# Side-chain substitutions in a minibinder against acylphosphatase

The target is acylphosphatase from Lactobacillales.

Target sequence: MKNYKIIVFGTVQGVGFRYTTKAIADNMGIKGIVRNQSDGTVYIEAQGNSLLLSQFISSIKAPKNPFAKVTKIDVSEIPVKTYNDFSVTY

Starting minibinder sequence: GRAAKRHVRRIAFKVYGKIEAMKDEKEAQEIFLWFLYYVMDNAEAMFPDDPEGVEKTFGLAEEFKAKVKTMTKEEILKGLEQLLALIQ

Modelled complex:
């Protein structure tokens, strides 16, 4: 069980990216949060096993949404937390 | 507000024309799903200080999302018309 802080750069706000990310996480059983940040990036906390997290990161790097473009992702490990689901926060 | 609604409506018309020209229903379903996520991501900008408008928008978008994989092209085009009517 690991928890990652993930910062997503690119054309990722106002293009449906947060809701696409939630759909991917829900389908995989990943818990955490996703929100927009004031600097134009998307902030994610994603908790699950290492294999699922690797697959999750790969999925969000290549969004199916034609208007979303991911140019960079920063990943760092953070302490495990308690989450009930994967939620879009504000 | 009005500017966000106008922008979303402009995108909806482009999506409508694109889906109408498509022969592949799976492609139409995927583009429609993207548009549903786009609408959800912009609901608050379209309906500032109007939580009922936001709730109706999410409700309709979630309804279509739940059945998109079984929708025909004709049903998708009608769904777009319903979303357009909601956000005018």
């Amino acid at each position: 069980m690991k928890n990652y802080k993930i910062i997503v750069f690119g054309t990722v706000q106002g293009v449906g990216f947060r809701y696409t990310t939630k759909a991917i996480a829900d389908n995989m059983g990943i818990k955490g949060i996703v929100r927009n940040q004031s600097d134009g990036t998307v902030y994610i906390e994603a908790q699950g096993n290492s294999l699922l997290l690797s697959q999750f990161i790969s999925s969000i790097k290549a969004p199916k949404n034609p208007f979303a473009k991911v140019t960079k992702i920063d990943v760092s490990e953070i302490p495990v937390k308690t989450y009930n689901d994967f939620s879009v926060t504000y | 507000g009005r500017a966000a609604k106008r922008h979303v409506r402009r995108i909806a018309f482009k999506v409508y024309g694109k889906i109408e020209a498509m022969k592949d229903e799976k492609e139409a379903q995927e583009i429609f799903l993207w548009f549903l996520y786009y609408v959800m991501d912009n609901a608050e900008a379209m309906f500032p200080d109007d939580p009922e408008g936001v709730e109706k928008t999410f409700g309709l978008a979630e309804e279509f999302k739940a059945k998109v994989k079984t929708m025909t092209k004709e049903e998708i085009l009608k769904g777009l018309e319903q979303l357009l009517a909601l956000i005018q």

All structures and binding outcomes described here are computed predictions, not measurements.

1. The first variant changes binder Tyr37 to His and Asp41 to Met. It is predicted to bind far more weakly than the starting design, which serves as the baseline. Both positions lie on helix 2. Tyr37 rests against target Tyr19 and Thr20, while Asp41 hydrogen bonds to the backbone of the target loop Gly14, Val15 and Gly16 and forms a salt bridge with target Arg18. The variant has no reliable bound structure, and this comparison cannot divide the loss between the two substitutions.

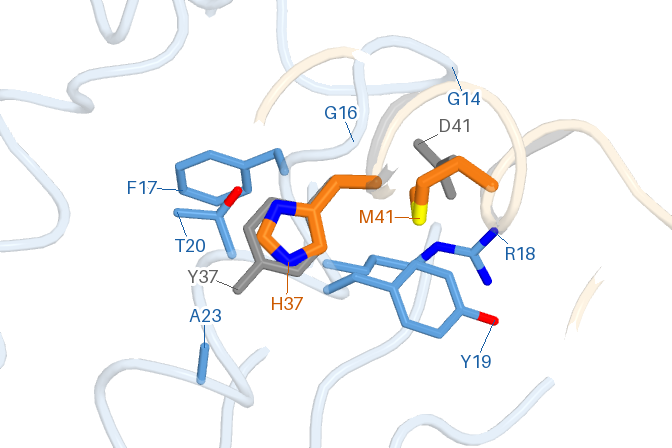
Tyr37 to His and Asp41 to Met are overlaid on the baseline pose, with old side chains in gray, new ones in orange and target residues, including Arg18, Tyr19 and Thr20, in blue. These views use one predicted model apiece and draw its polar contacts as dashes; the text counts only contacts that most of the models share.

2. Changing binder Asp41 to Tyr alone is predicted to be severely damaging. The small carboxylate of Asp can accept hydrogen bonds from several backbone NH groups while pairing with target Arg18. A bulky, neutral ring probably can do neither, and the binder is no longer placed with confidence.

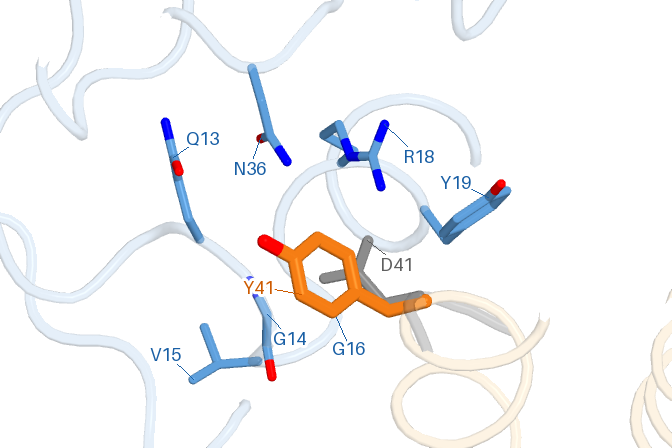
Asp41 to Tyr is overlaid on the baseline pose beside target Gly14, Val15, Gly16 and Arg18.

3. With binder Trp34 to Ile and Phe58 to Val, predicted affinity falls. In the baseline, Trp34 on helix 2 lies against the target loop residues Asn65, Pro66 and Phe67, and Phe58 on helix 3 meets target Tyr19. The smaller, branched replacements may cover these surfaces less well, but the variant's position is uncertain and either substitution could be responsible.

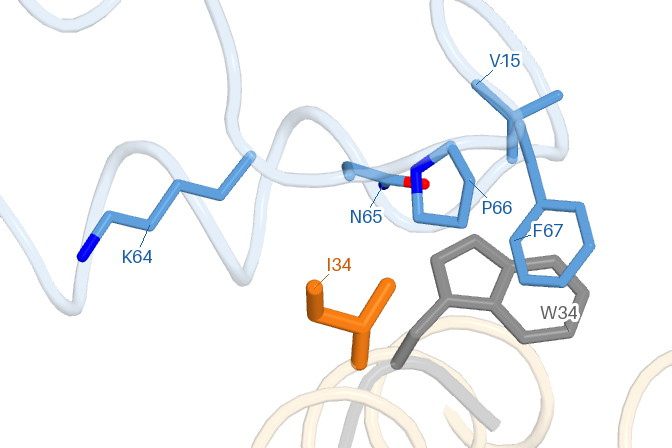
Trp34 to Ile is shown with target Lys64, Asn65, Pro66 and Phe67.

4. The substitution of binder Tyr38 to Phe, on helix 2, is predicted to be tolerated, with little change in binding. The ring keeps its contact with target Val15 and adds one with Gly14. Elsewhere, the backbone of binder Asp41 gains a hydrogen bond to target Arg18, and binder Glu44 reaches target Tyr90. The hydroxyl appears dispensable, but the added contacts bring no clear benefit, so the baseline keeps Tyr38.

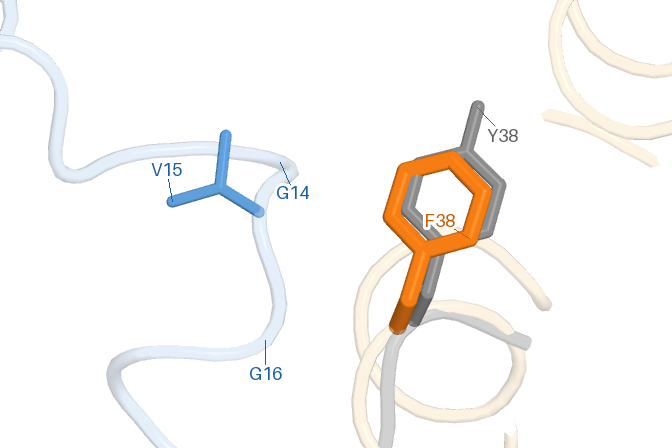
Tyr38 to Phe is shown beside target Gly14, Val15 and Gly16.

5. A variant carrying only binder Tyr37 to His is predicted to bind worse. No dependable complex emerges, but the smaller, more polar imidazole is plausibly a poorer partner for target Tyr19 and Thr20. The loss is milder than in variant 1, which suggests that Asp41 to Met adds damage of its own there.

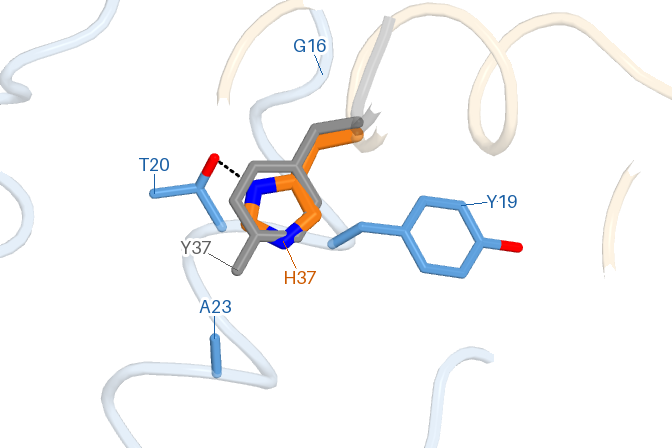
Tyr37 to His is shown with target Gly16, Tyr19, Thr20 and Ala23.

6. When binder Asp41 is changed to Thr, predicted affinity falls steeply. Thr is small and can hydrogen bond, yet the variant finds no well-defined position on the target. Excess bulk is therefore unlikely to be the only hazard at this site, since a single neutral hydroxyl probably cannot serve both the loop backbone and target Arg18.

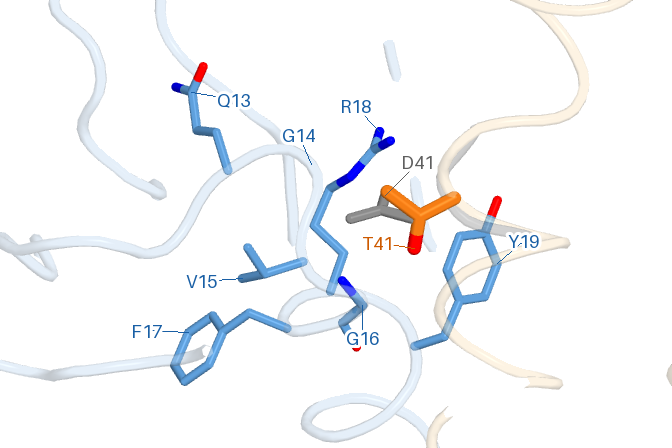
Asp41 to Thr is overlaid on the baseline pose among target residues Gln13 through Tyr19.

7. Binder Tyr38 to Val is predicted to be highly advantageous. Val38 keeps the contact with target Val15 and also meets target Phe67. Helix 1 now joins the interface: binder His7 hydrogen bonds to the backbone of target Gly14, and the binder's own Val15 touches target Phe67. The backbone of Asp41 also bonds to target Arg18, as it does without benefit in variant 4. Because Phe at position 38 gives no such gain, a reasonable inference is that an aromatic ring holds the proteins apart and the compact Val lets them settle together. This variant becomes the baseline.

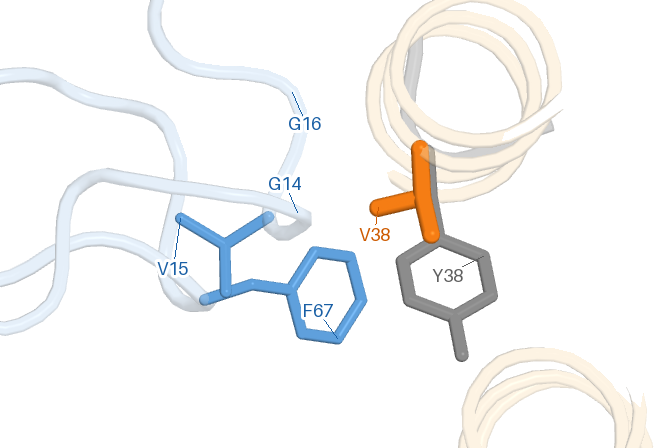
Tyr38 to Val is shown with target Gly14, Val15, Gly16 and Phe67.

8. On helix 3, binder Val54 to Lys leaves predicted affinity essentially unchanged. Neither side chain makes a persistent contact with the target, which probably explains why even a new charge matters so little. The substitution is not carried forward.

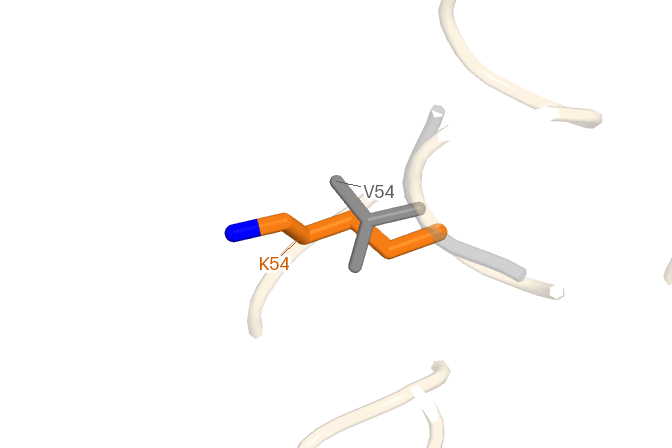
Val54 to Lys is shown with no target residue near enough to be drawn.

9. Changing binder Asn42 to Asp, on helix 2, is predicted to be harmless but no improvement. Asp42 still touches target Gly14 but loses the hydrogen bond that Asn makes to its backbone, and neighboring Asp41 no longer packs against that glycine. These interactions seem either to contribute little or to be compensated. Asn42 stays in the baseline.

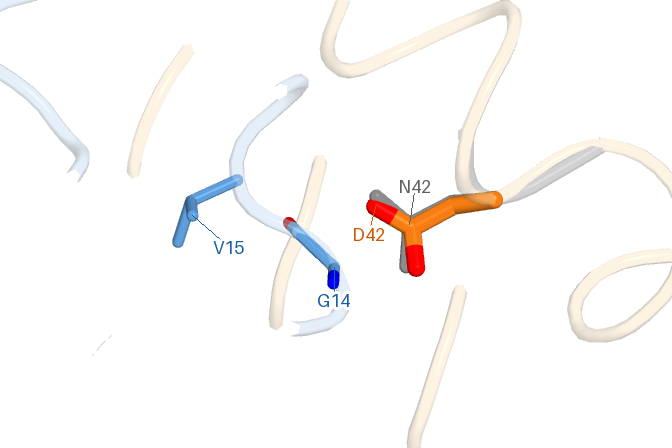
Asn42 to Asp is shown beside target Gly14 and Val15.

10. With binder Asp41 to Asn, the design is predicted to bind far more weakly. Asn has nearly the size and shape of Asp, but it is neutral and replaces one accepting oxygen with a donating NH2 group. That so modest a change leaves no reliable complex points to the carboxylate itself as the feature that suits the loop backbone and target Arg18.

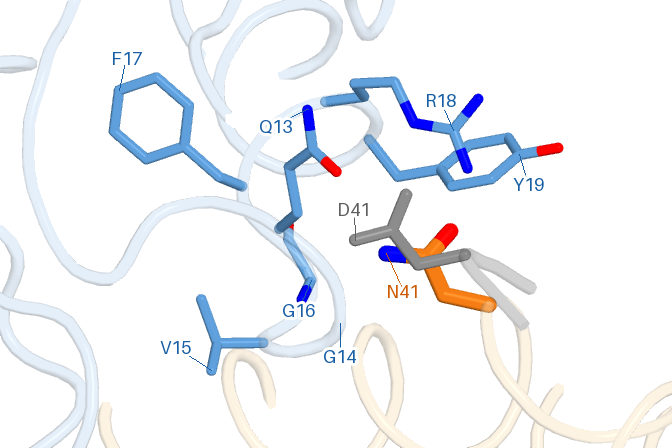
Asp41 to Asn is shown among target residues Gln13 through Tyr19.

11. Combining binder Ile11 to Lys with Asp41 to Met is predicted to be very harmful. Ile11, on helix 1, makes a nonpolar contact with target Phe67 that a charged Lys may suit poorly. The variant cannot be placed with confidence, however, and losing the carboxylate at position 41 could explain the whole result, so the effect of Lys11 remains unknown.

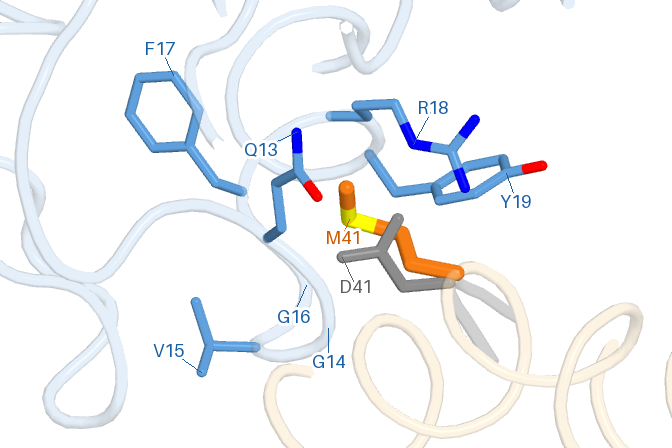
Asp41 to Met is overlaid on the baseline pose near target Gly14, Val15, Gly16 and Arg18.

12. Binder Val15 to Ile and Glu44 to Arg are together predicted to be tolerated, with binding about level. On helix 1, Ile15 touches target Phe67 as Val does. On helix 2, Arg44 lies against target Tyr90 as Glu does, suggesting that this contact does not depend on the sign of the charge. Neither substitution is kept.

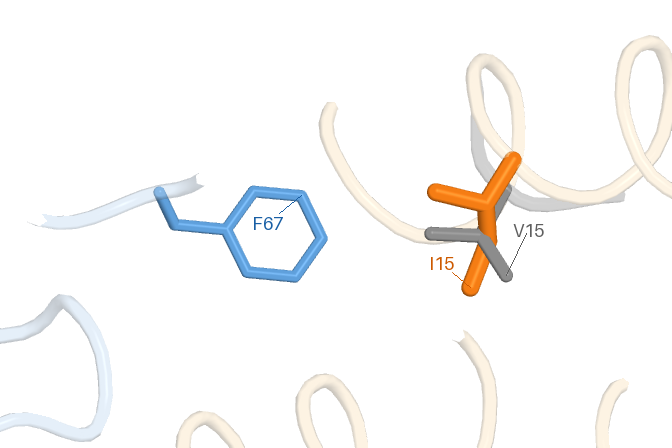
Binder Val15 to Ile is shown beside target Phe67.

13. The variant with binder Ile31 to Leu and Trp34 to Asn is predicted to bind more tightly. Both positions are on helix 2. Ile31 only grazes target Phe67, whereas Leu31 packs against it. Asn34 preserves the contacts of Trp with target Asn65, Pro66 and Phe67, and exchanges packing against Lys64 for a hydrogen bond to its backbone. The gain may come from better coverage of the ring, from the new polar bond, or from both. The two substitutions enter the baseline together.

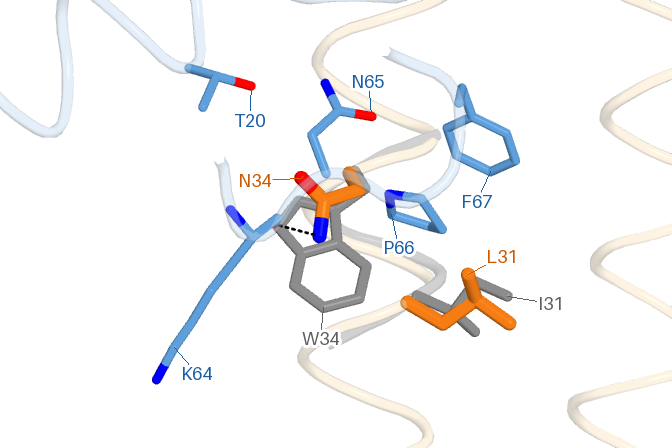
Ile31 to Leu and Trp34 to Asn are shown with target Lys64, Asn65, Pro66 and Phe67.

14. Pairing binder Val38 to Leu with Asp41 to Gln makes predicted affinity fall sharply. The bound arrangement is too uncertain to yield new contacts. Gln is neutral and longer than Asp, so it probably fits the target's Gly14 loop poorly. Leu may also crowd the space by target Val15 and Phe67, though its effect is not isolated.

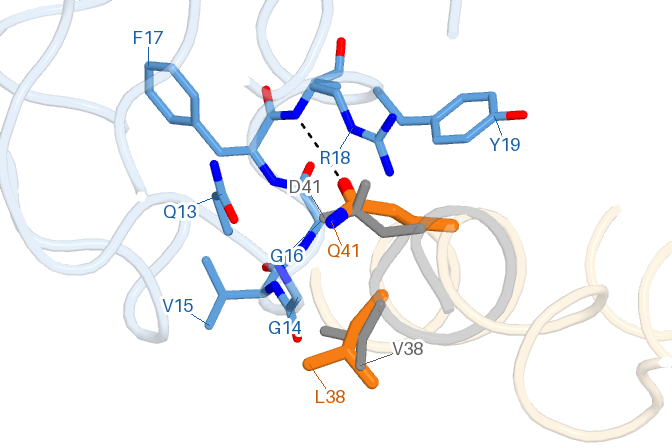
Val38 to Leu and Asp41 to Gln are shown among target residues Gln13 through Tyr19.

15. Binder Phe58 to Lys is predicted to make no appreciable difference. The Phe ring leans on target Tyr19, and Lys instead hydrogen bonds to the same residue. Tyrosine offers both an aromatic surface and a hydroxyl, so one interaction may stand in for the other. The baseline retains Phe58.

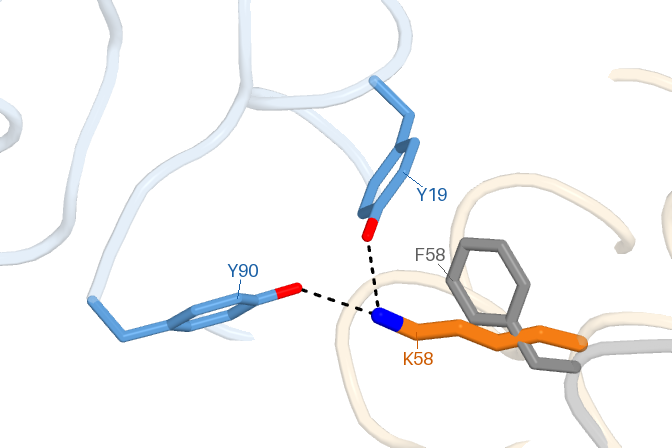
Phe58 to Lys is shown with target Tyr19 and Tyr90.

16. Binder Val38 to Leu, this time with Asp41 to Glu, is predicted to be strongly damaging. Yet Leu38 still touches target Val15 and Phe67, and Glu41 keeps the salt bridge with target Arg18 while hydrogen bonding to the target backbone from Gly14 through Arg18. Binder positions 41 and 42 both stop packing against Gly14, and the bond from the binder backbone to Arg18 disappears. These contacts do not readily explain so large a loss. The longer side chains may push helix 2 away from the loop, and extra hydrogen bonds evidently do not guarantee better predicted binding.

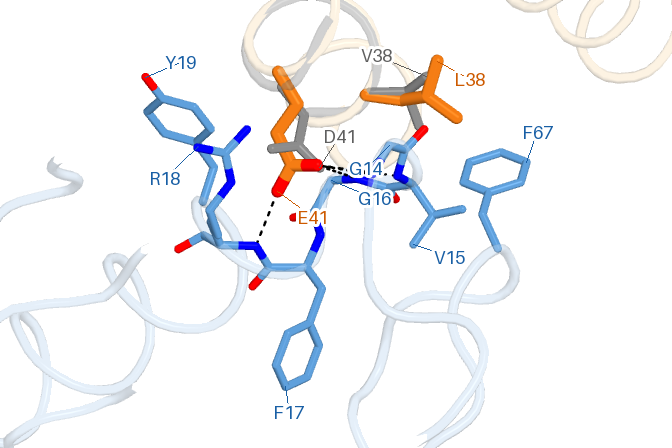
Val38 to Leu and Asp41 to Glu are shown with target Gly14 through Tyr19 and Phe67.

17. A design with binder Tyr37 to Val and Asp41 to Asn is predicted to bind much worse. Tyr37 spans target Gly16, Tyr19 and Thr20 in the baseline, a surface that Val is probably too short to cover. No trustworthy complex is obtained, and since Asn41 alone causes a large loss in variant 10, the cost of Val37 cannot be judged.

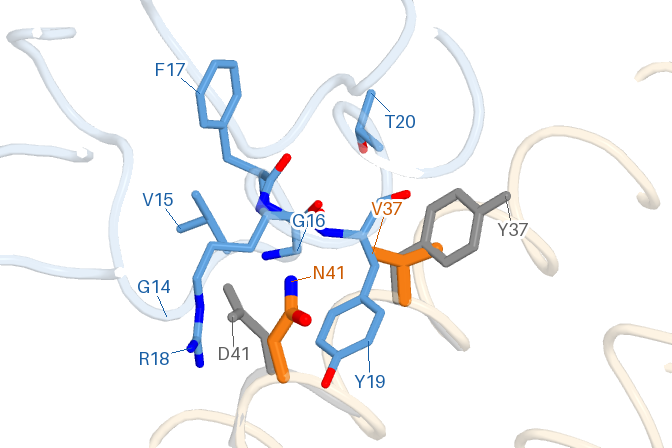
Tyr37 to Val and Asp41 to Asn are overlaid on the baseline pose beside target Gly14 through Thr20.

18. With binder Val15 to Leu and Leu31 to Val, predicted affinity falls a long way. Leu15 maintains the contact with target Phe67, but the shorter Val31 no longer makes lasting contact with the target. Lost packing at position 31 is a plausible cause and agrees with variant 13, although the larger Leu15 might also disturb the fit.

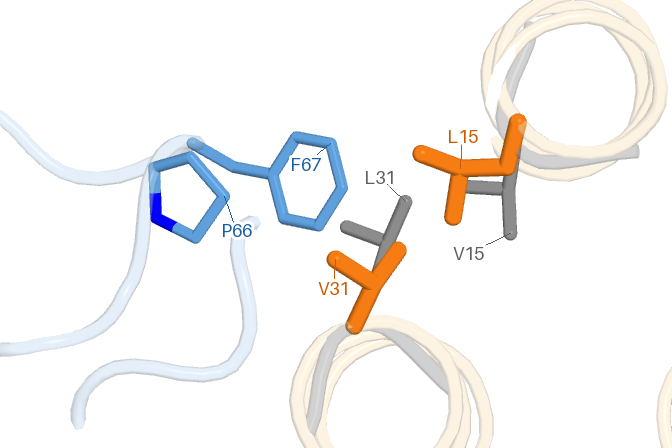
Binder Val15 to Leu and Leu31 to Val are shown beside target Pro66 and Phe67.

19. Changing binder Asp41 to Ala and Asn42 to Val is predicted to be highly harmful. Neither new side chain can hydrogen bond to the target's Gly14 loop or pair with Arg18, and the binder has no convincing placement. The earlier single substitutions make position 41 the likelier cause, but a contribution from Val42 is not excluded. The baseline is unchanged.

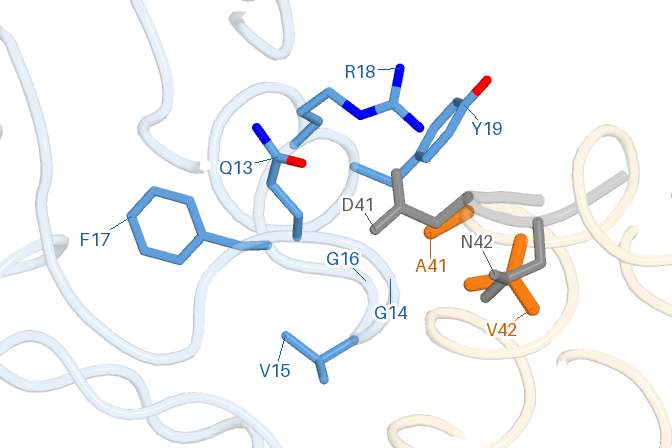
Asp41 to Ala and Asn42 to Val are shown among target residues Gln13 through Tyr19.

The best design of the series is variant 13, which carries Ile31 to Leu, Trp34 to Asn and Tyr38 to Val. It is predicted to bind far more tightly than the starting design, and its interface is modelled with confidence.

Final minibinder sequence: GRAAKRHVRRIAFKVYGKIEAMKDEKEAQELFLNFLYVVMDNAEAMFPDDPEGVEKTFGLAEEFKAKVKTMTKEEILKGLEQLLALIQ

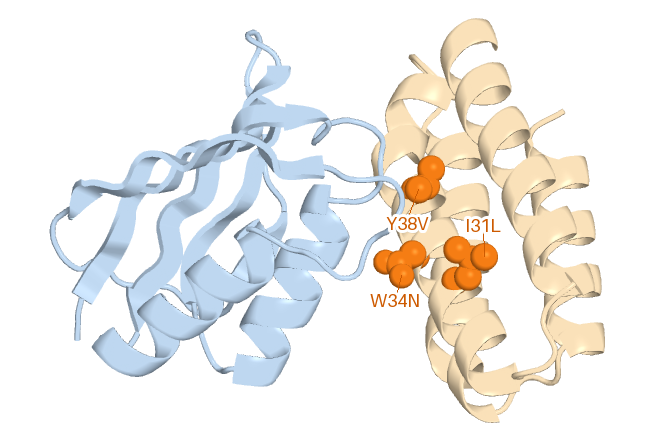
The final complex is shown with the target in pale blue, the binder in pale orange and the side chains that differ from the start as orange spheres.

Against this target, the predictions favor above all an Asp at binder position 41, where a short, negatively charged side chain meets the backbone of target Gly14, Val15 and Gly16 and the charge of Arg18. Every variant lacking it fares far worse, including those with its close relatives Asn and Glu, although Glu is tested only alongside Leu38. Nearby, position 37 favors Tyr over His against target Tyr19 and Thr20, while position 38 favors a compact Val over an aromatic ring.

The predictions also favor a nonpolar cluster around target Phe67, formed by binder Ile11, Val15, Leu31 and Val38, with Asn34 bonding to the backbone of target Lys64. The support for Leu31 and Asn34 applies to them as a pair. Binder His7 adds a hydrogen bond to target Gly14 but is never varied, and positions 42, 44, 54 and 58 each accept the charged replacement tried. The changes to avoid are replacing Asp41, shrinking Tyr37, putting a ring at position 38 and, less certainly, shortening Leu31 so that it no longer reaches target Phe67.